Designing a minibinder against an Immunity protein 35 domain

The target is an Immunity protein 35 domain-containing protein from an unclassified Microbacterium.

Target sequence: MHMHEHRLDTPALDLAKEVASSLRRYFGDRVTALAISNVIDDRNHVEFSVLFEAYSFFPVIFNYDRGFFGFGIVYGDRAVGVEPLGGHWASFGEFGRVLEQLDEELRLRIPDKYLDAKGWVGRSGH

Starting binder: NKNSITYFIGDGPYVIITPDDSEEEREESRKEMEKYYKSQIKRLKEEIEELEELIEEYEDDEEFVKVLKELIKKKKIKIKEYEKLLKQ

This is the structural model for those sequences.
């Protein structure tokens, strides 16, 4: 492995692990089945995906491709983007805020009665 | 194909499989992947049991019961997918 001084040369796997750790840190027990896949680590092309199940309710995918990322909810063999989430990874210091927005969007798509029954009611703090 | 599959297990090690791995490296990773698949099956079965309890608790709410039953169906499908991966 050959590392350069800028983040563009960070190995794709290390970046994927950082994303997965951030998801676990923010969501805690609300995230399961974390998996990293589709890793490409060429000199001009860093790409990976992080899959997880949110709230034991539906699968979500994080896609990263050449500095751009986004989230999608998985329906069978397709994923539908979660708007307006996504952007340039270079603004990494804001990822915690991205996860807060993701959580808001996920909760809108989950019945409140289900969240209450599972003990996952509330907007903040988890 | 340049794809690789990595499993991140929250409490333990993760498994990395790359296209360039030797056959010996792939066999070592297979053992860890089997541990992961088995743990996911166990988790899904426990989640299904919890959902079945909720269905009994909310039996008079037909629309919520329908949501819970559909969730169970999806989890059972996922269990079968993991079982296939264990058999190769």
């Amino acid at each position: 492995m050959h590392m350069h001084e800028h983040r563009l040369d960070t190995p794709a796997l290390d970046l994927a692990k950082e994303v997965a750790s951030s998801l676990r840190r923010y969501f805690g027990d609300r995230v399961t089945a974390l998996a990293i896949s589709n890793v490409i680590d060429d000199r001009n092309h860093v790409e990976f995906s992080v899959l997880f199940e949110a709230y034991s309710f539906f699968p979500v995918i994080f896609n990263y491709d050449r500095g751009f990322f986004g989230f999608g909810i998985v329906y069978g063999d397709r994923a539908v983007g979660v708007e307006p989430l996504g952007g340039h990874w270079a603004s990494f210091g804001e990822f915690g805020r991205v996860l807060e927005q993701l959580d808001e969007e996920l909760r809108l798509r989950i019945p409140d009665k289900y969240l209450d029954a599972k003990g996952w009611v509330g907007r903040s703090g988890h | 194909n340049k794809n690789s599959i990595t499993y991140f297990i929250g409490d333990g090690p993760y498994v990395i499989i790359t296209p360039d791995d030797s056959e010996e490296e792939r066999e070592e990773s297979r053992k860890e992947m089997e541990k992961y698949y088995k743990s996911q099956i166990k988790r899904l079965k426990e989640e299904i049991e919890e959902l079945e309890e909720l269905i009994e608790e909310y039996e008079d709410d037909e629309e919520f019961v329908k949501v819970l039953k559909e969730l169970i169906k999806k989890k059972k499908i996922k269990i079968k997918e993991y079982e296939k991966l264990l058999k190769q």

All structures and binding effects described here are predicted by computation, and none is measured in a laboratory.

The first mutant is I5K/F8P/D20E. In the binder's first strand, I5 grazes target I36 and F8 rests against target L34, while D20 lies in a loop with no lasting contact. Predicted binding is unchanged, so the starting design remains the running best. None of the new residues holds the target, but the binder shifts and its V15 and I17 reach target A35 and S37, which may offset the loss.

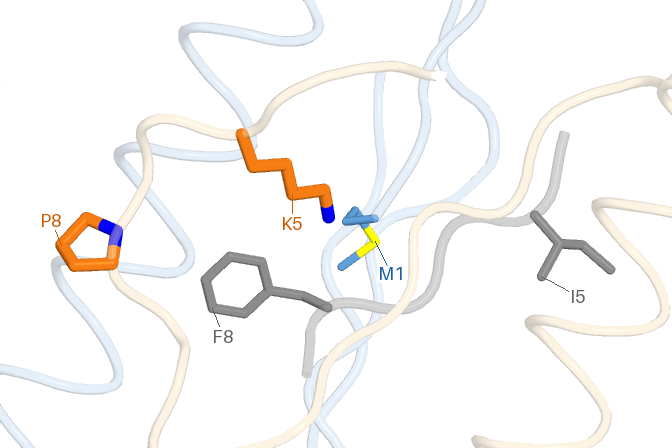
F8P and I5K near target M1, with the old binder laid onto the new pose, old side chains gray, new ones orange and target residues blue. Dashes in these pictures mark polar contacts in a single prediction; the text counts only contacts that most of the models share.

L51F/F64Y alters both binder helices. L51, in the first, lies against target Y114, and F64, in the second, against target K113 and Y114. Computed binding goes down sharply. F51 touches target F57 and Y114, while Y64 moves to F57 and P111 and hydrogen-bonds to the R109 backbone. In the shifted pose, binder V67 loses target F57 and binder L71 loses Y114. The larger pair may unseat the helices, though neither change can be blamed alone.

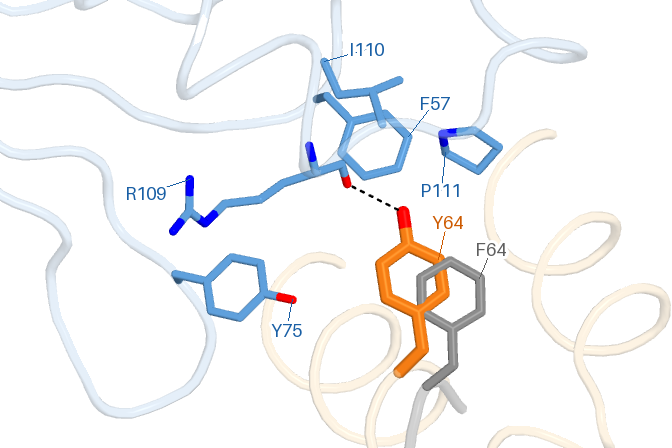
F64Y with target F57, R109 and P111, the old binder overlaid on the new pose.

I5R/T6V changes the first strand, where I5 brushes target I36, and T6 touches target L13 and I36 and forms a backbone hydrogen bond with I36. Predicted affinity holds level, and the changes are not kept. Neither R5 nor V6 stays in contact, but the binder moves and its I17 finds target V39, perhaps compensating.

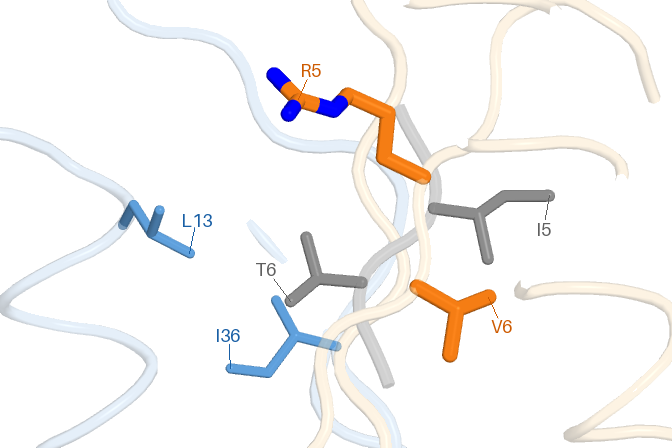
T6V and I5R with target L13 and I36.

T6V/K75R pairs the same change at T6 with one in the second helix, where K75 forms a salt bridge with target E53 and a hydrogen bond to the target S56 backbone. This mutant is expected to be a much weaker binder. V6 again loses contact, and the pose shifts, breaking the bond from binder E47 to target S56. Since T6V was tolerated before, suspicion falls on K75R or the combination. R75 keeps the lysine's interactions, however, so the contacts explain little.

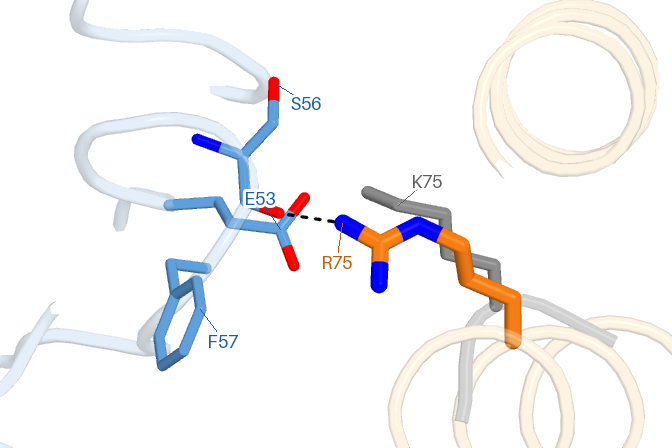
K75R with target E53, S56 and F57.

In F8I/Q40L/K75E, the old residues are F8 against target L34, first-helix Q40 at the edge of target A33, and K75 bonded to target E53 and S56. Predicted binding is greatly reduced. The binder cannot be placed reliably, so there are no new contacts to read. A glutamate facing target E53 would replace attraction with repulsion, a plausible cause that this mutant does not isolate.

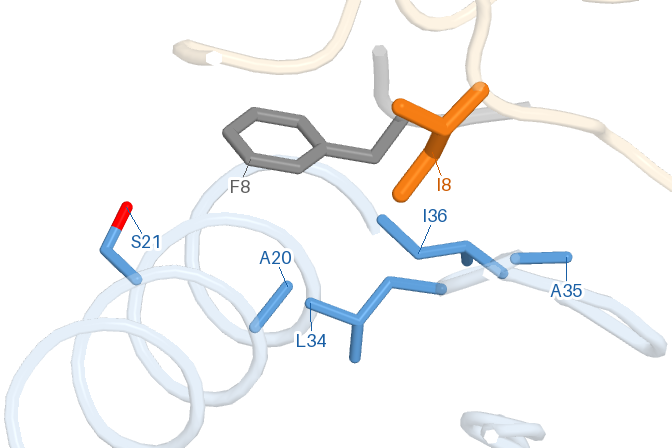
F8I with target A20, L34 and I36.

S4I/T6A/F8M covers the first strand and the loop before it. S4 skims target N38 and V39, T6 meets target L13 and I36, and F8 meets target L34. Predicted affinity rises, and this becomes the running best. I4 settles against target V39, A6 keeps the backbone bond to I36, and M8 adds one to L34. As the pose adjusts, binder D11 forms a salt bridge with target R24. Together, the changes probably let the binder strand pair more fully with the target.

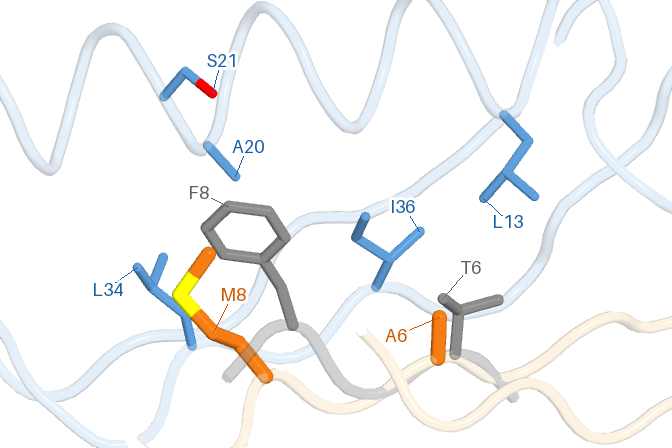
T6A and F8M with target L13, A20, L34 and I36.

Next comes I5V/L51D, replacing a marginal contact with target I36 and a hydrophobic one with target Y114. It outperforms the running best in silico and takes its place. V5 remains marginal, whereas D51 forms a salt bridge with target K118. Binder L54 and L68 now lie against target Y114, and M8 reaches target A20, although K75 loses its bridge to target E53. The likely benefit is a favorable charge pair with the nearby leucines covering the tyrosine, but I5V may contribute.

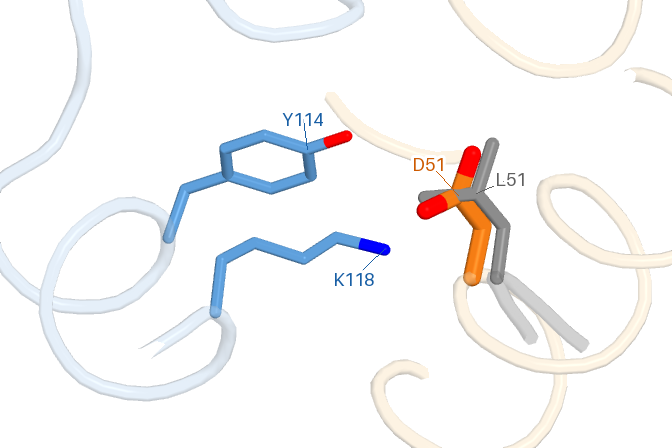
L51D with target Y114 and K118.

M8L/Y14F/I16V involves both binder strands. M8 touches target A20 and L34, while in the second strand Y14 touches target K17 and I36, and I16 touches target H4. Computed binding stays about the same, and the running best stands. L8 keeps the backbone bond to target L34, F14 adds A20, and V16 only grazes K17. Binder N3 and V5 gain backbone bonds as I4 loses target V39, apparently an even trade.

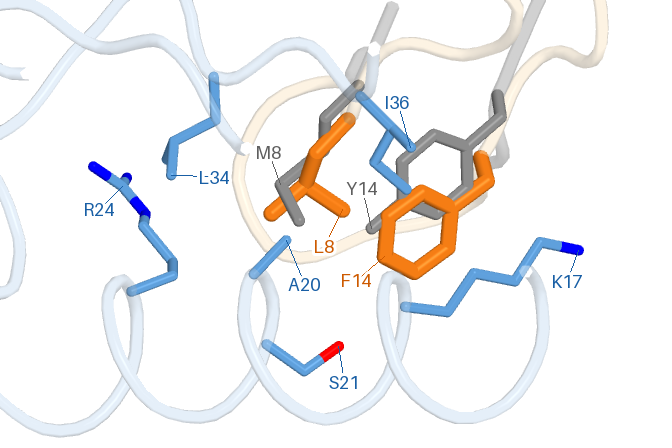
Y14F and M8L with target K17, A20, R24, L34 and I36.

Y14F/K78D removes the hydroxyl from the ring lying on target K17 and I36, and reverses a second-helix charge that only just reaches target E53. Predicted binding is again unchanged, and neither change is retained. F14 adds target A20, D78 has no stable partner, and the shifted first strand gains some contacts and loses others. K78 seems too peripheral to matter much.

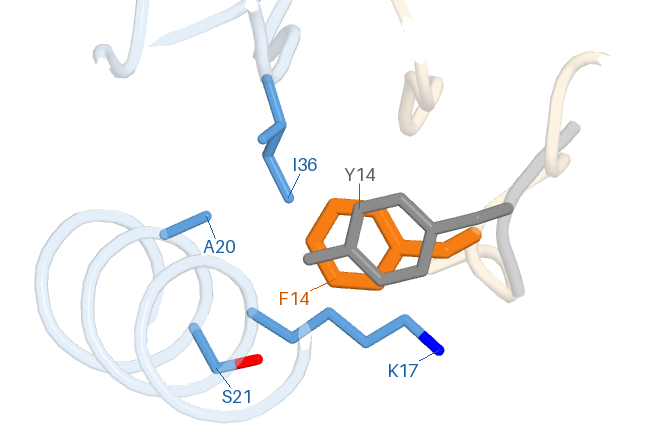
Y14F with target K17, A20 and I36.

In S29T/D51W/V67I, first-helix S29 brushes target H4, D51 pairs with target K118, and second-helix V67 touches target F57 and P111. The mutant performs like the running best in silico and is set aside. T29 makes no lasting contact, and I67 keeps F57. W51 gives up the salt bridge but lies against target S56 and Y114, while binder K75 regains target E53. Position 51 thus appears able to work through either charge or aromatic contact.

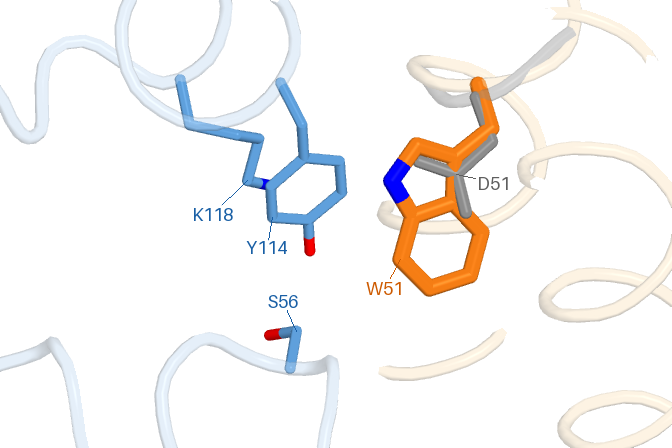
D51W with target S56, Y114 and K118.

M8Y/D21Y/K75I replaces M8, which sits on target A20 and L34, loop residue D21, which hydrogen-bonds to target H4, and K75, which bonds to the target S56 backbone. Predicted affinity falls steeply. None of the new residues stays on the target, and binder I4 and A6 also let go as the pose shifts. Tyrosine may fit poorly in the paired strand, and isoleucine cannot supply lysine's hydrogen bond, but their effects cannot be separated.

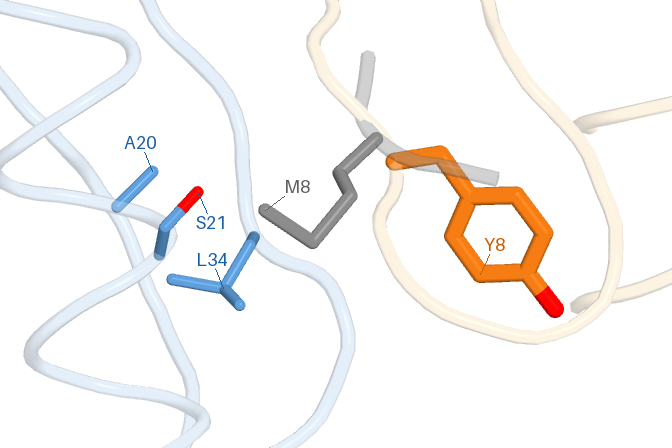
M8Y with target A20, S21 and L34.

In N1S/V15I/F64Y, terminal N1 skims target V39, second-strand V15 has no regular partner, and F64 lies against target P111, K113 and Y114. Computed binding goes up, making this the running best. S1 and I15 stay off the target, while Y64 keeps the ring contacts and adds a hydrogen bond to the Y114 backbone, the likeliest source of the gain. F64Y accompanied a large predicted loss when paired with L51F, so its value seems to depend on its surroundings.

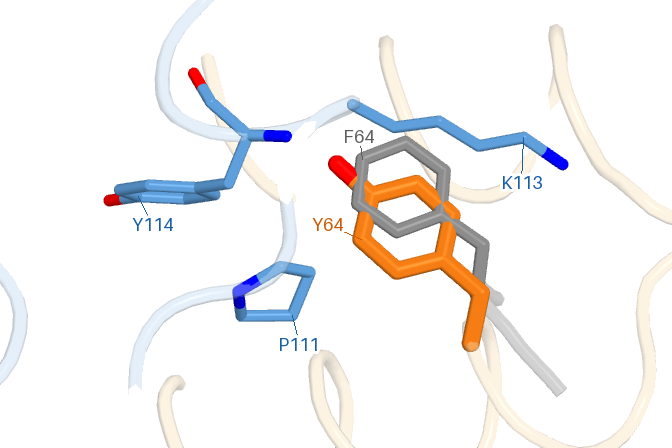
F64Y with target P111, K113 and Y114.

G10D/Y14F changes a loop glycine at the fringe of target R24 and the tyrosine on target K17 and I36. Predicted affinity neither rises nor falls appreciably, so the running best is kept. D10 remains at the fringe, and F14 again adds target A20. An opposite charge nearby evidently does not guarantee a salt bridge.

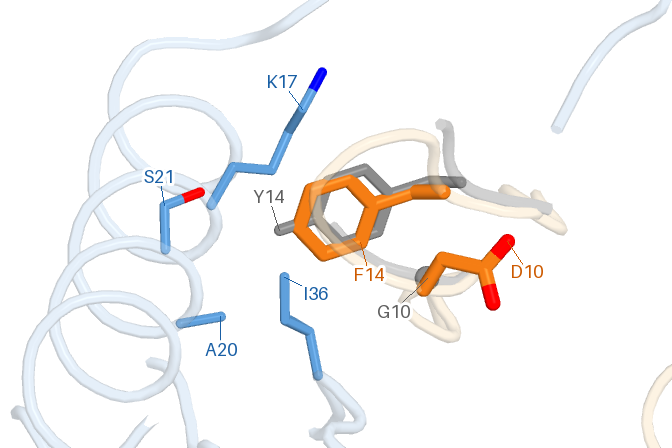
Y14F and G10D with target K17, A20 and I36.

Y14F/Y58F/I77K changes Y14 on target K17 and I36, first-helix Y58 on target K113, and second-helix I77, which has no steady partner. The mutant is expected to bind about as well as the running best and does not replace it. F14 adds target A20, F58 keeps K113, and K77 stays clear. At positions 14 and 58, the ring probably matters more than the hydroxyl.

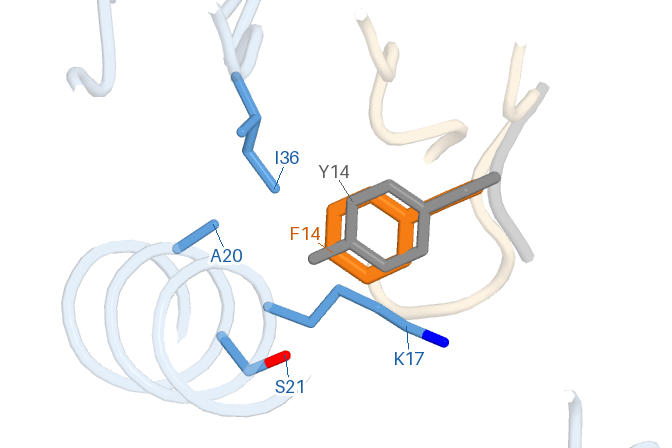
Y14F with target K17, A20, S21 and I36.

In V5I/Y64N/L71Q, V5 grazes target I36, Y64 covers target P111, K113 and Y114, and second-helix L71 touches target F57 and Y114. This mutant underperforms badly in silico. I5 stays marginal, N64 hardly reaches P111 and K113, and Q71 keeps only F57. Binder E47 and D51 also lose hydrogen bonds to target S56 and Y114. The two polar replacements probably strip away the hydrophobic cover around Y114.

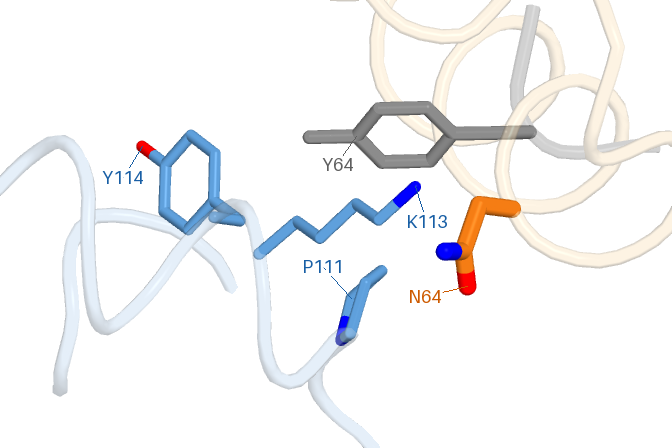
Y64N with target P111, K113 and Y114.

Y7F/Y14F removes the hydroxyls from first-strand Y7, on target A35, and Y14, on target K17 and I36. Predicted binding is reduced. Both rings keep their partners, and F14 adds target A20. Binder N3 and V5 gain hydrogen bonds, but I4 loses target V39 and M8 loses A20 and R24. Y14F was tolerated in other mutants, which points to Y7F or the combination, though the contacts reveal no role for the Y7 hydroxyl.

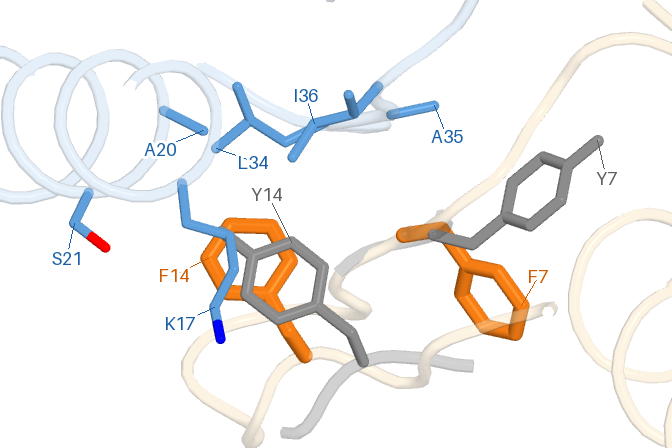
Y14F and Y7F with target K17, A20, A35 and I36.

The best design overall carries S4I/T6A/F8M, I5V/L51D and N1S/V15I/F64Y. It is expected to be a much stronger binder than the starting design, and its interface is modelled with confidence.

Final binder: SKNIVAYMIGDGPYIIITPDDSEEEREESRKEMEKYYKSQIKRLKEEIEEDEELIEEYEDDEEYVKVLKELIKKKKIKIKEYEKLLKQ

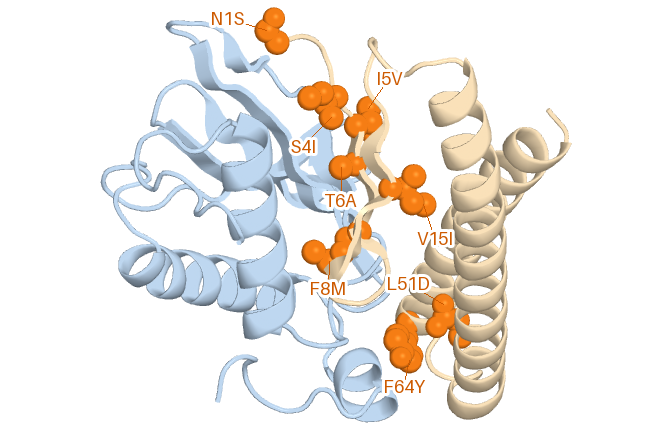
The final complex, with the target pale blue, the binder pale orange and side chains that differ from the start shown as orange spheres.

The predictions favor a binder that holds two areas of this target. Along target L34 to V39, they favor a strand with backbone bonds to L34 and I36, supported by hydrophobic I4, small A6, tyrosine at 7, and methionine or leucine at 8. An aromatic ring at binder position 14 covers target K17 and I36, and binder D11 pairs with target R24.

Around target F57 and Y114, they favor hydrophobic helix residues at binder positions 54, 67, 68 and 71, a ring at 58, and tyrosine at 64 alongside D51. Acidic binder residues at 50, 51 and 61 meet target K118 and K113, although tryptophan is also tolerated at 51. Binder R43 pairs with target E53, while E47 and K75 bond to target S56.

The changes to avoid, all judged from combined mutants, are replacing K75, putting polar side chains such as asparagine and glutamine at 64 and 71, pairing F51 with Y64, and possibly placing tyrosine at 8 or phenylalanine at 7.